# Designing an antibody Fv against a polymerase beta nucleotidyltransferase domain

The target is a polymerase beta nucleotidyltransferase domain-containing protein from Bacillota.

Target sequence: MIRASGDFEEIFGVHAAQMLEICRAIKALPDVEKIVLFGSFAKGNAKKQSDIDLAVFFDASDARLLRQYRQLARICVNATLDIQVQPFHTYELATPCGIIEEIEAYGLELCP

Starting Fv, numbered sequentially along each chain: VH: QVQLQQSGPDVVRPGVSVKISCKGSGYSLTNGFIHWVKQSHAKSLEWIGVILQNVGEAKYNQKFKGKAAITVDKSSSTAYLELARLTSEDSAIYYCASIVGLHGFAYWGQGTSVTVSS VL: DIVLTQSPATLSVTPGDSVSLSCRASQTVSGNLHWYQQKSHESPRLLIKYANRLQSGIPSRFSGSGSGTDFTLSINSVETEDFGMYFCQQERFLKNTFGAGTKLELK

A model of the two together, with the target as the first chain:
């Protein structure tokens, strides 16, 4: 089950301020419903070389979501952190498959 | 309908470069990410890279750095793959591909055959 | 970088047989795992997204399963139109990897 994240400083350490800035920028995009941390950072076993896995759930049509993905990609590419972002439709949480099953199992919602 | 139209086949000598075009029709394709994929005679697919039109930056499979250059002309909705210093190992079919929705390459160009012949 | 190993390289079958094609990752897949079909002289066609989500217009005899490092494409009762190449792909943000493919051919 996706849970609210704890303190960004405990999760991201020295990167906490930048992650908060990125999370707020993503949240400001139209149609964003959830930002969910998954992967090693959400499991608490991240290493120094680990990338940061984010899932972003949107409530919008396919055509509109492609534009949103371009903006999401712009935010993440411009960051100095290695952010591996994956956009999804919010309705995919109702019938999880593939990586969304892991996200549902242990994901941490950021910036609720 | 969404279509990706690629330039025709090339037969070239070793050591030269080729430039393959991929023109999208339909507004939504010009806003997407254009990917390039190589298919060798063994039928295997290899991802070459992607161009992000709104960032103006290409990202590459490490194997193709120094071999491939991906560019886009926004005004014509055309992406390009340039292959440098061709050898026989570069003989392949090259595809451009794009997504609809968020994931999965749903649209593919018809492929461009490149044959490097001495 | 992740390596996707598809097996077998070639699978010879008679129409009506049920088959399974394997895609094994060298490390836990952290992106989306997709399956493609490519018939002779055609571009690849997306069959399955997210390991098991069948795409619109794809016959229900196709299904996908698996997670982590082991993924399977199943064809229940192969038809003659199914012969061709099958590829798995990990799609990740600005990174993509394909398997080497499995050829499905008439026995």
């Amino acid at each position: 089950m996706i849970r609210a994240s704890g303190d960004f400083e405990e999760i991201f350490g020295v990167h906490a301020a930048q992650m908060l800035e990125i999370c707020r920028a993503i949240k400001a995009l139209p149609d964003v419903e959830k930002i969910v941390l998954f992967g090693s950072f959400a499991k608490g076993n991240a290493k120094k070389q680990s990338d940061i896995d984010l899932a972003v759930f949107f409530d919008a049509s396919d055509a509109r979501l492609l534009r949103q993905y371009r903006q999401l990609a712009r935010i993440c590419v411009n960051a100095t952190l290695d952010i591996q972002v994956q956009p999804f439709h919010t309705y995919e949480l109702a019938t999880p498959c593939g990586i969304i099953e892991e996200i549902e199992a242990y994901g941490l919602e950021l910036c609720p | 309908q969404v279509q990706l139209q690629q330039s025709g086949p090339d037969v070239v000598r070793p050591g030269v470069s080729v430039k393959i075009s991929c023109k999208g029709s339909g507004y939504s394709l010009t806003n997407g990410f254009i990917h390039w994929v190589k298919q060798s005679h063994a039928k295997s697919l290899e991802w070459i890279g992607v161009i992000l039109q709104n960032v103006g930056e290409a990202k590459y499979n490490q194997k193709f750095k120094g071999k491939a250059a991906i560019t886009v002309d926004k005004s014509s909705s055309t992406a390009y793959l340039e292959l440098a210093r061709l050898t026989s190992e570069d003989s392949a079919i090259y595809y451009c591909a794009s997504i609809v929705g968020l994931h999965g390459f749903a649209y593919w160009g018809q492929g461009t055959s490149v044959t490097v012949s001495s | 970088d992740i390596v996707l190993t598809q097996s077998p390289a070639t699978l010879s079958v008679t129409p009506g047989d049920s088959v399974s094609l394997s895609c094994r990752a060298s490390q836990t897949v952290s992106g989306n795992l997709h399956w493609y079909q490519q018939k002779s002289h055609e571009s690849p066609r997306l069959l399955i997204k997210y390991a098991n989500r069948l795409q619109s217009g794809i016959p229900s005899r196709f299904s996908g399963s698996g997670s982590g490092t082991d993924f399977t494409l199943s064809i229940n009762s192969v038809e003659t139109e199914d012969f061709g190449m099958y590829f798995c792909q990990q799609e990740r943000f600005l990174k993509n990897t394909f398997g080497a493919g499995t050829k499905l051919e008439l026995k």

All complexes here are computer models, so the binding outcomes are predicted rather than measured.

## 1. CDR-H1, CDR-H2 and CDR-L2

Does heavy-chain T30A + N54D + light-chain R53E clear the bar set by the starting design?

No, it is predicted to fall far short, and the start remains the working design. Heavy-chain Asp54 trades hydrogen bonds with target Arg70 and Arg74 for a salt bridge to Arg70, while heavy-chain Ala30 loses only a glancing contact. Light-chain Arg53's salt bridge to target Glu92 disappears. Placing an acid near that glutamate may hurt, though the swaps are not separated.

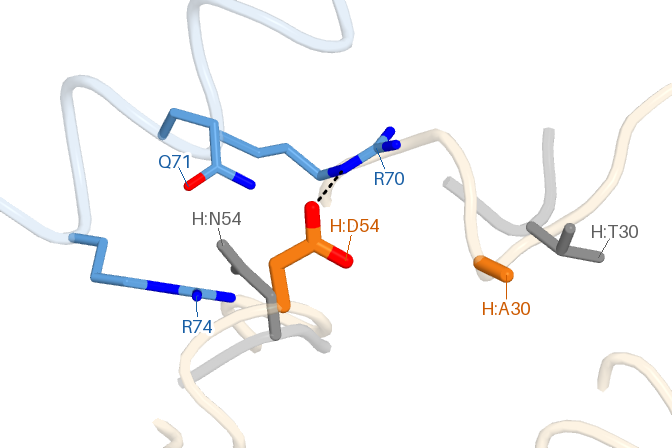
Heavy-chain N54D + T30A near target Arg70, Gln71 and Arg74, with old side chains gray, new ones orange and target residues blue. Each close-up shows one of several predicted models, with close polar atoms joined by dashes; a bond that most other predictions lack is treated as absent in the text.

## 2. CDR-L1

Does light-chain G31D improve binding?

No, the prediction is a large regression. Light-chain Gly31 only brushes target Gln86 and Ile99, and the mutant cannot be placed reliably. A charged side chain may be hard to accommodate there.

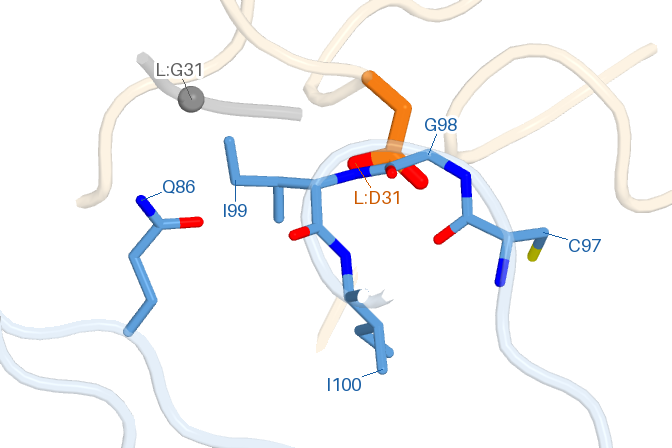
Light-chain G31D laid onto the earlier pose, near target Gln86, Gly98 and Ile99.

## 3. CDR-H3

Is heavy-chain V100L a stronger binder than the working design?

Yes, it is predicted to be stronger, and the swap is kept. Neither valine nor leucine steadily touches the target. Elsewhere, heavy-chain Val55 gains packing against target Val77, and heavy-chain His103 against target Gln86. The larger side chain may help indirectly by settling the loops.

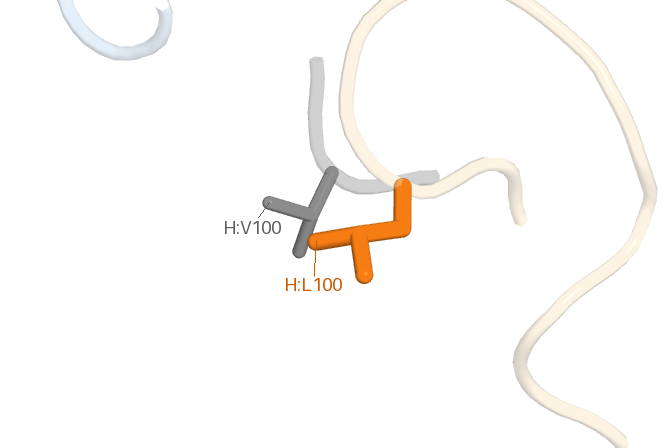
Heavy-chain V100L, with no target residue close enough to draw.

## 4. CDR-H1, CDR-H3 and CDR-L3

Is heavy-chain N31D + I99R + light-chain F93M at least as good as the working design?

No, its computed binding falls far short. Heavy-chain position 31 stays marginal, and heavy-chain Arg99 adds a hydrogen bond to target Tyr69. Light-chain Met93 loses the phenylalanine's contacts with target Val77 and Gln84, while heavy-chain Asn54 releases target Arg70 and Arg74. The losses appear to outweigh the new bond.

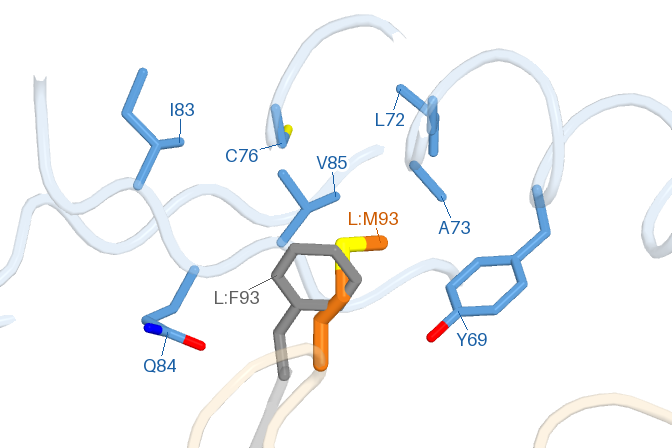
Light-chain F93M among target Tyr69, Leu72, Ala73 and Val85.

## 5. CDR-L1 and CDR-L2

Is light-chain S30T + G31Y + R53A an improvement?

No, a regression is predicted. Light-chain Tyr31 gains packing against target Gly98, Ile99 and Glu102. However, the swap at 30 loses a backbone hydrogen bond to target Gln86, and the swap at 53 exchanges the salt bridge to target Glu92 for contact with Cys97. Extra packing seems not to repay the polar losses.

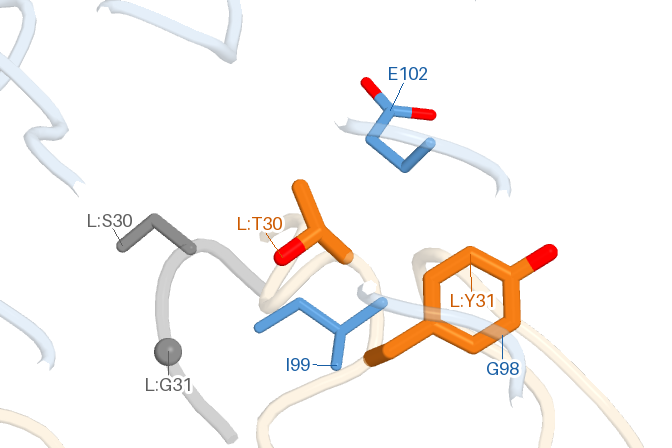
Light-chain G31Y + S30T near target Gly98, Ile99 and Glu102, with the old binder laid onto the new pose.

## 6. CDR-H3, CDR-L1 and CDR-L3

Does heavy-chain L102P + light-chain V29I + F93I bind more strongly?

No, it is predicted to be far weaker. No dependable pose emerges. In the working design, light-chain Val29 is peripheral, but heavy-chain Leu102 and light-chain Phe93 cover hydrophobic surface around target Tyr69. Reshaping both may undermine that packing.

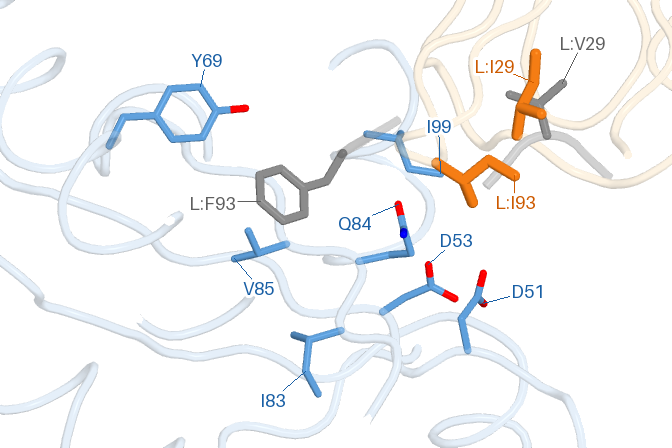
Light-chain F93I + V29I laid onto the earlier pose, near target Tyr69, Gln84, Val85 and Ile99.

## 7. CDR-H2

Does heavy-chain V55A measure up to the working design?

No, modelled binding falls far short. Valine rests against target Arg74 and Val77, whereas alanine makes no lasting contact. Neighboring heavy-chain Asn54 also loses its hydrogen bonds, suggesting that valine's bulk helps seat this loop.

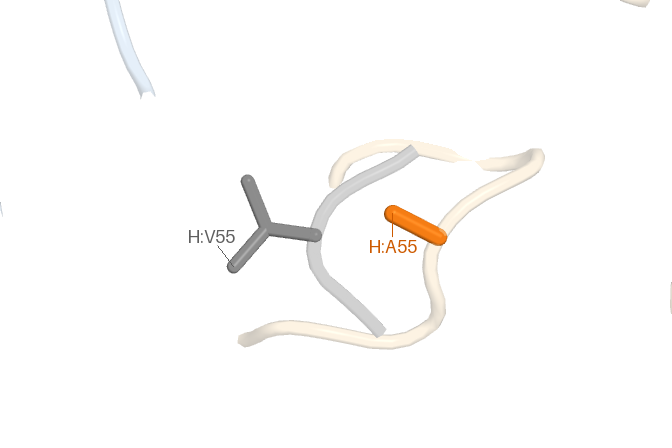
Heavy-chain V55A, with the old binder laid onto the new pose and no target residue close enough to draw.

## 8. CDR-L3

Does light-chain F93M alone improve binding?

No, a large regression is predicted. Methionine keeps target Tyr69, Ala73 and Val85 and adds Leu72 and Pro87, but loses Val77 and Gln84, including the backbone hydrogen bond to Gln84. A flat, rigid ring probably fits this patch better than a flexible chain.

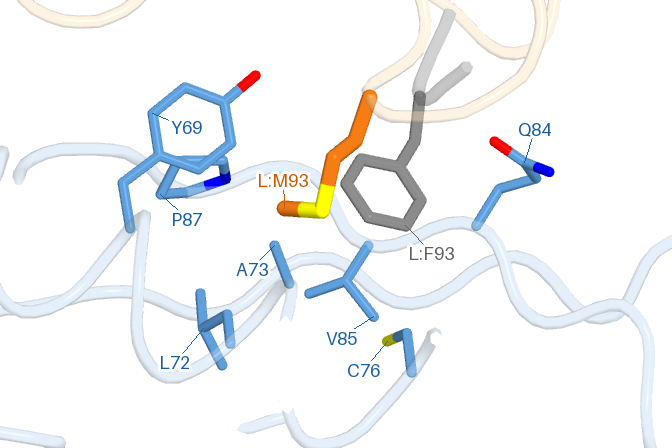
Light-chain F93M beside target Tyr69, Leu72, Gln84 and Pro87.

## 9. CDR-L1

Is light-chain N32L a stronger binder?

No, it is computed to be much weaker. Asparagine hydrogen-bonds to target Gln86, while leucine can only lie against Gln86 and Ile99. Light-chain Ser30 loses its bond to the same glutamine, which appears to prefer polar partners.

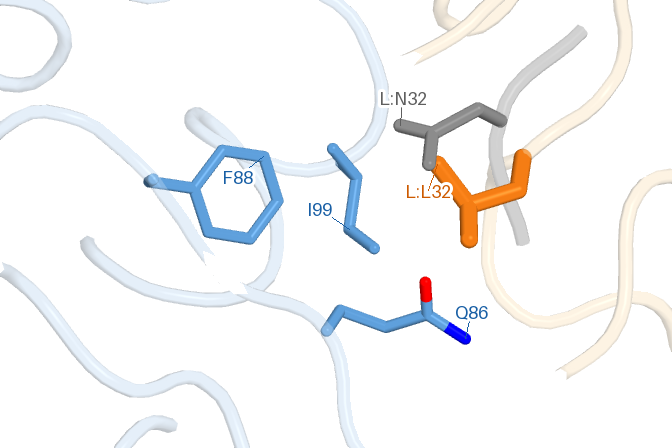
Light-chain N32L with target Gln86, Phe88 and Ile99.

## 10. CDR-H3

Does heavy-chain L102N clear the working design's bar?

No, it misses widely in the prediction. Leucine nestles against target Leu65, Tyr69, Pro87 and Phe88, while asparagine merely grazes target Tyr91. The two side chains are similar in size, so the amide's polarity is the likely mismatch with this greasy patch.

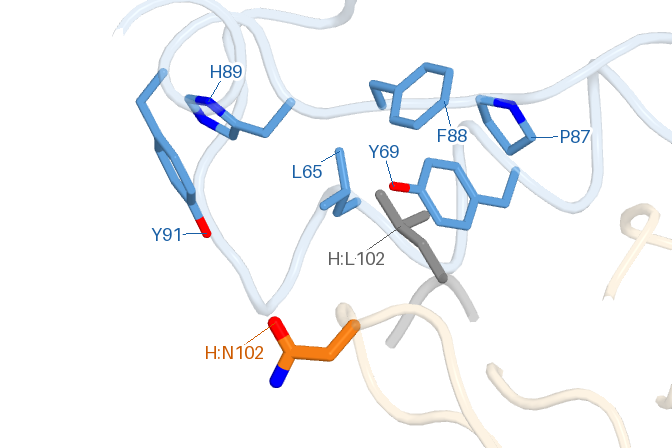
Heavy-chain L102N near target Leu65, Tyr69, Pro87, Phe88 and Tyr91.

## 11. CDR-L2

Does light-chain Y50V represent an improvement?

Yes, an improvement is predicted, and the swap joins the working design. Valine keeps contact with target Cys97 but gives up Phe88 and a backbone hydrogen bond with Gly98. Light-chain Asn32 now meets target Phe88, while heavy-chain His103 and light-chain Arg53 gain hydrogen bonds to target Glu92. Removing the bulky ring may let these residues settle better.

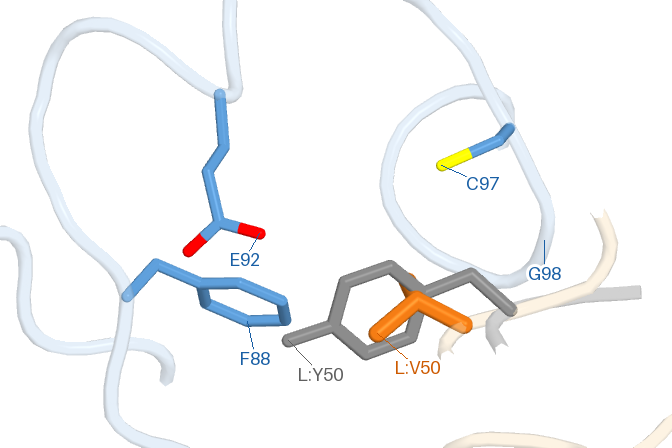
Light-chain Y50V beside target Phe88, Glu92, Cys97 and Gly98.

## 12. CDR-H1, CDR-H2 and CDR-L3

Is heavy-chain F33Y + N54Q + light-chain R92L stronger than the working design?

No, it is expected to be far weaker. The swaps alter residues that pack against target Tyr69 and Ala73, hydrogen-bond to Arg70 and Arg74, and form salt bridges with Asp51 and Asp53, respectively. The mutant has no trustworthy pose, so contacts cannot identify the cause.

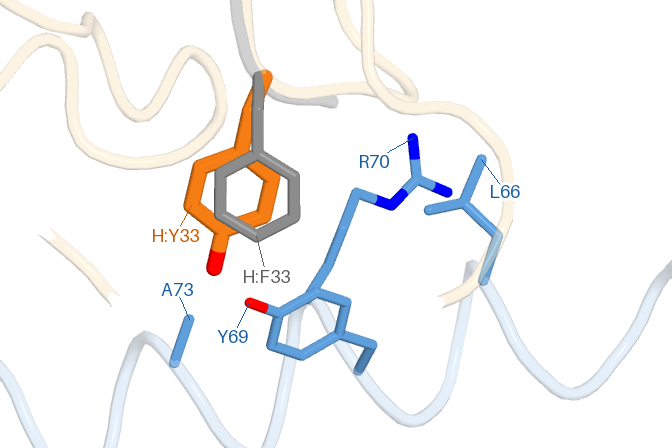
Heavy-chain F33Y laid onto the earlier pose, near target Leu66, Tyr69, Arg70 and Ala73.

## 13. CDR-H1, CDR-H3 and CDR-L2

Does heavy-chain G32E + L102R + light-chain R53T at least match the working design?

No, predicted binding falls far short. Heavy-chain Glu32 and Arg102 form salt bridges with target Arg70 and Glu92, respectively. But the pose shifts, leucine's packing against target Leu65, Tyr69 and Pro87 is gone, and light-chain Thr53 disengages. New charge pairs apparently cannot replace the original fit.

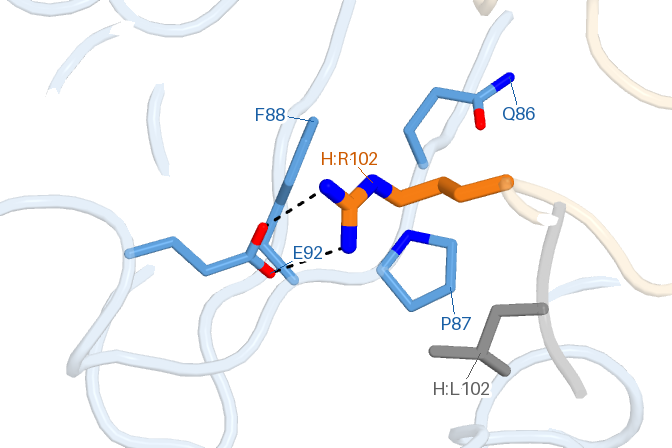
Heavy-chain L102R near target Pro87, Phe88 and Glu92, with the old binder laid onto the new pose.

## 14. CDR-H2, CDR-H3 and CDR-L3

Does heavy-chain N54E + L102P + light-chain F93M improve binding?

No, modelled binding regresses. Heavy-chain Glu54 replaces asparagine's hydrogen bonds with a salt bridge to target Arg70. Heavy-chain Pro102 retains only target Leu65, and light-chain Met93 loses target Cys76, Val77 and Gln84. Thinner hydrophobic coverage plausibly contributes.

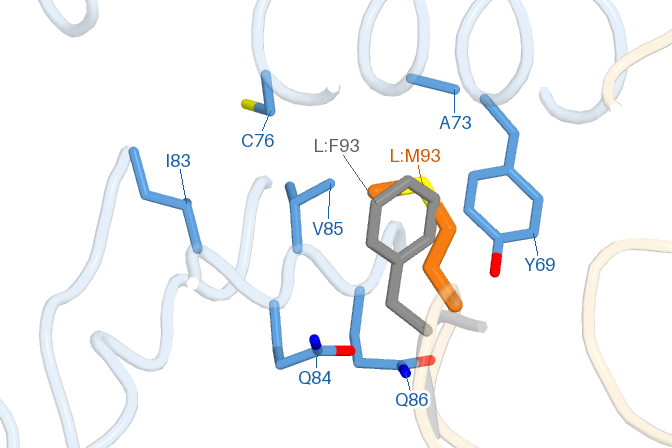
Light-chain F93M among target Tyr69, Ala73, Cys76 and Val85.

## 15. CDR-L2

Does light-chain R53T alone make a stronger binder?

No, a much weaker one is predicted. Arginine forms a salt bridge with target Glu92 and hydrogen bonds to the backbone of Glu92 and Thr95. Short, neutral threonine makes none of these, and heavy-chain His103 also releases target Glu92. Both reach and positive charge probably matter.

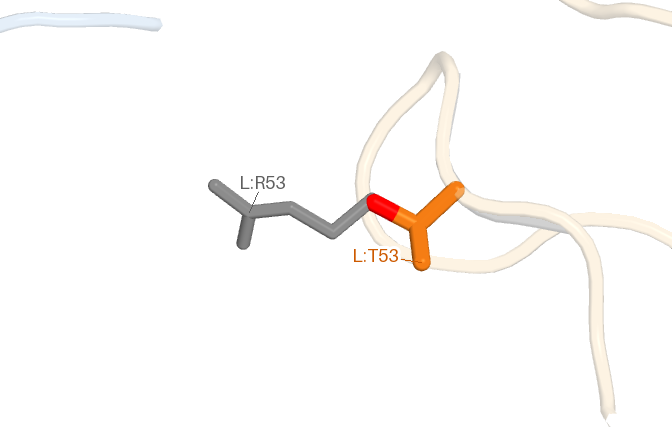
Light-chain R53T, with the old binder laid onto the new pose and no target residue close enough to draw.

## 16. CDR-H1, CDR-H3 and CDR-L3

Does heavy-chain N31E + G101V + light-chain R92H clear the working design's bar?

Yes, it is predicted to surpass it, and all three swaps are kept. Two formerly marginal positions engage: heavy-chain Glu31 hydrogen-bonds through its backbone to target Arg70, and heavy-chain Val101 rests against target Asp62. Light-chain His92 exchanges salt bridges with target Asp51 and Asp53 for a hydrogen bond to Asp53, still touching Gln84. No single swap can be credited.

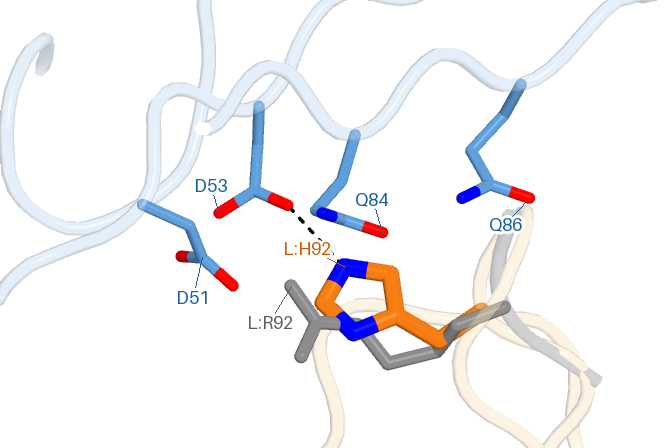
Light-chain R92H with target Asp51, Asp53, Gln84 and Gln86.

## 17. CDR-L1

Is light-chain V29P an improvement?

No, the computed result is a regression. Both residues only skim target Ile99 and Glu102, so direct contacts do not explain it. Proline's constrained backbone may act at a distance: heavy-chain Leu102 trades target Phe88 for Tyr69, and heavy-chain His103 trades target Glu92 for Pro87.

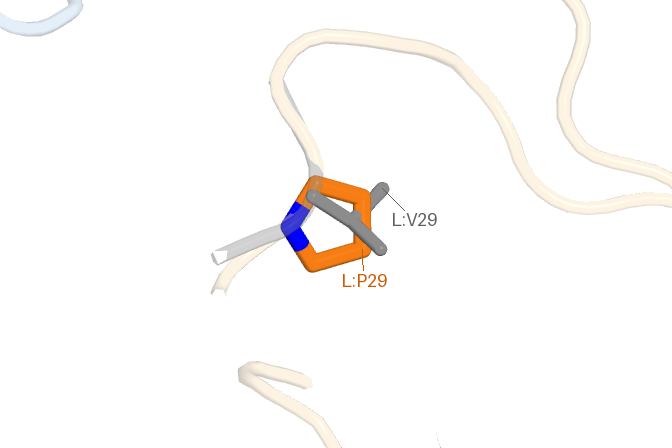
Light-chain V29P, with no target residue close enough to draw.

## 18. CDR-H2 and CDR-H3

Does heavy-chain N54Q + K59M + H103F bind more strongly?

No, it is predicted to be far weaker. The original residues engage target Arg70, Val77, and Phe88 with Glu92, respectively. Phenylalanine cannot reproduce histidine's side-chain hydrogen bond to target Glu92, but with three swaps and an uncertain pose, that explanation is tentative.

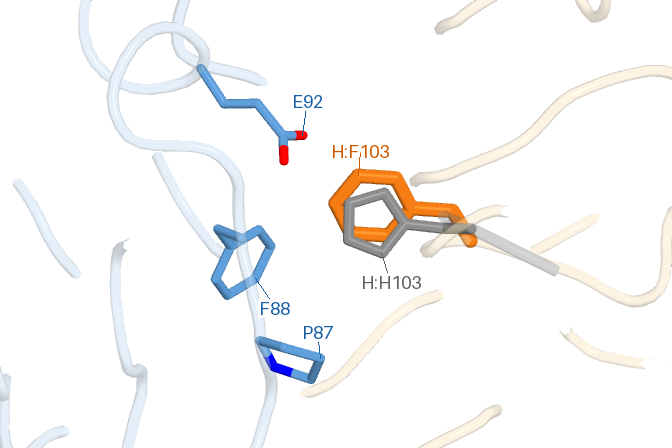
Heavy-chain H103F laid onto the earlier pose, near target Pro87, Phe88 and Glu92.

## The resulting design

The overall best carries heavy-chain N31E + V100L + G101V and light-chain Y50V + R92H. Its interface is confidently modelled, and it is predicted to bind far better than the start.

Final sequence: VH: QVQLQQSGPDVVRPGVSVKISCKGSGYSLTEGFIHWVKQSHAKSLEWIGVILQNVGEAKYNQKFKGKAAITVDKSSSTAYLELARLTSEDSAIYYCASILVLHGFAYWGQGTSVTVSS VL: DIVLTQSPATLSVTPGDSVSLSCRASQTVSGNLHWYQQKSHESPRLLIKVANRLQSGIPSRFSGSGSGTDFTLSINSVETEDFGMYFCQQEHFLKNTFGAGTKLELK

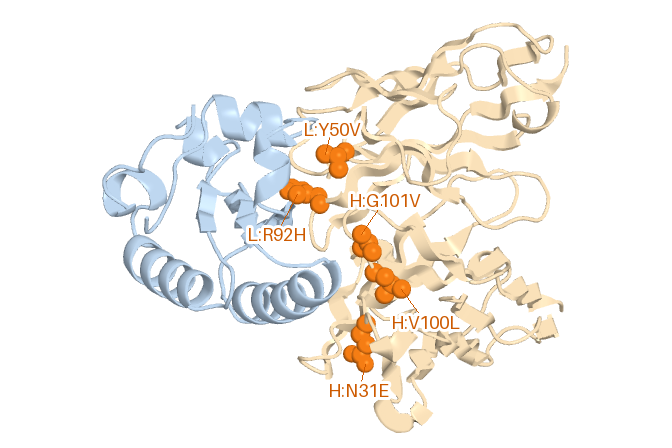
The whole final complex, with the target pale blue, the binder pale orange and side chains that differ from the start as orange spheres.

## What this target wants from a binder

The predictions favor two hydrophobic anchors: the aromatic ring of light-chain Phe93 against target Tyr69, Ala73, Val77 and Val85, and aliphatic heavy-chain Leu102 against target Leu65, Pro87 and Phe88. Along the target helix spanning Tyr69 to Val77, they favor keeping the packing of heavy-chain Phe33 and Val55 and the short amide of heavy-chain Asn54, although only Val55 is tested alone.

Among polar contacts, they favor long, positive light-chain Arg53 and hydrogen-bonding heavy-chain His103 at target Glu92, with asparagine at light-chain 32. Light-chain 92 can meet target Asp53 with arginine or histidine, the latter favored together with heavy-chain Glu31 and Val101. Valine at light-chain 50 and leucine at heavy-chain 100 each help, probably indirectly.

The predictions argue against making the anchors polar or more flexible, shrinking heavy-chain Val55, removing light-chain Arg53, or putting aspartate at light-chain 31 or proline at light-chain 29. They also disfavor gaining salt bridges at the expense of established packing and hydrogen bonds.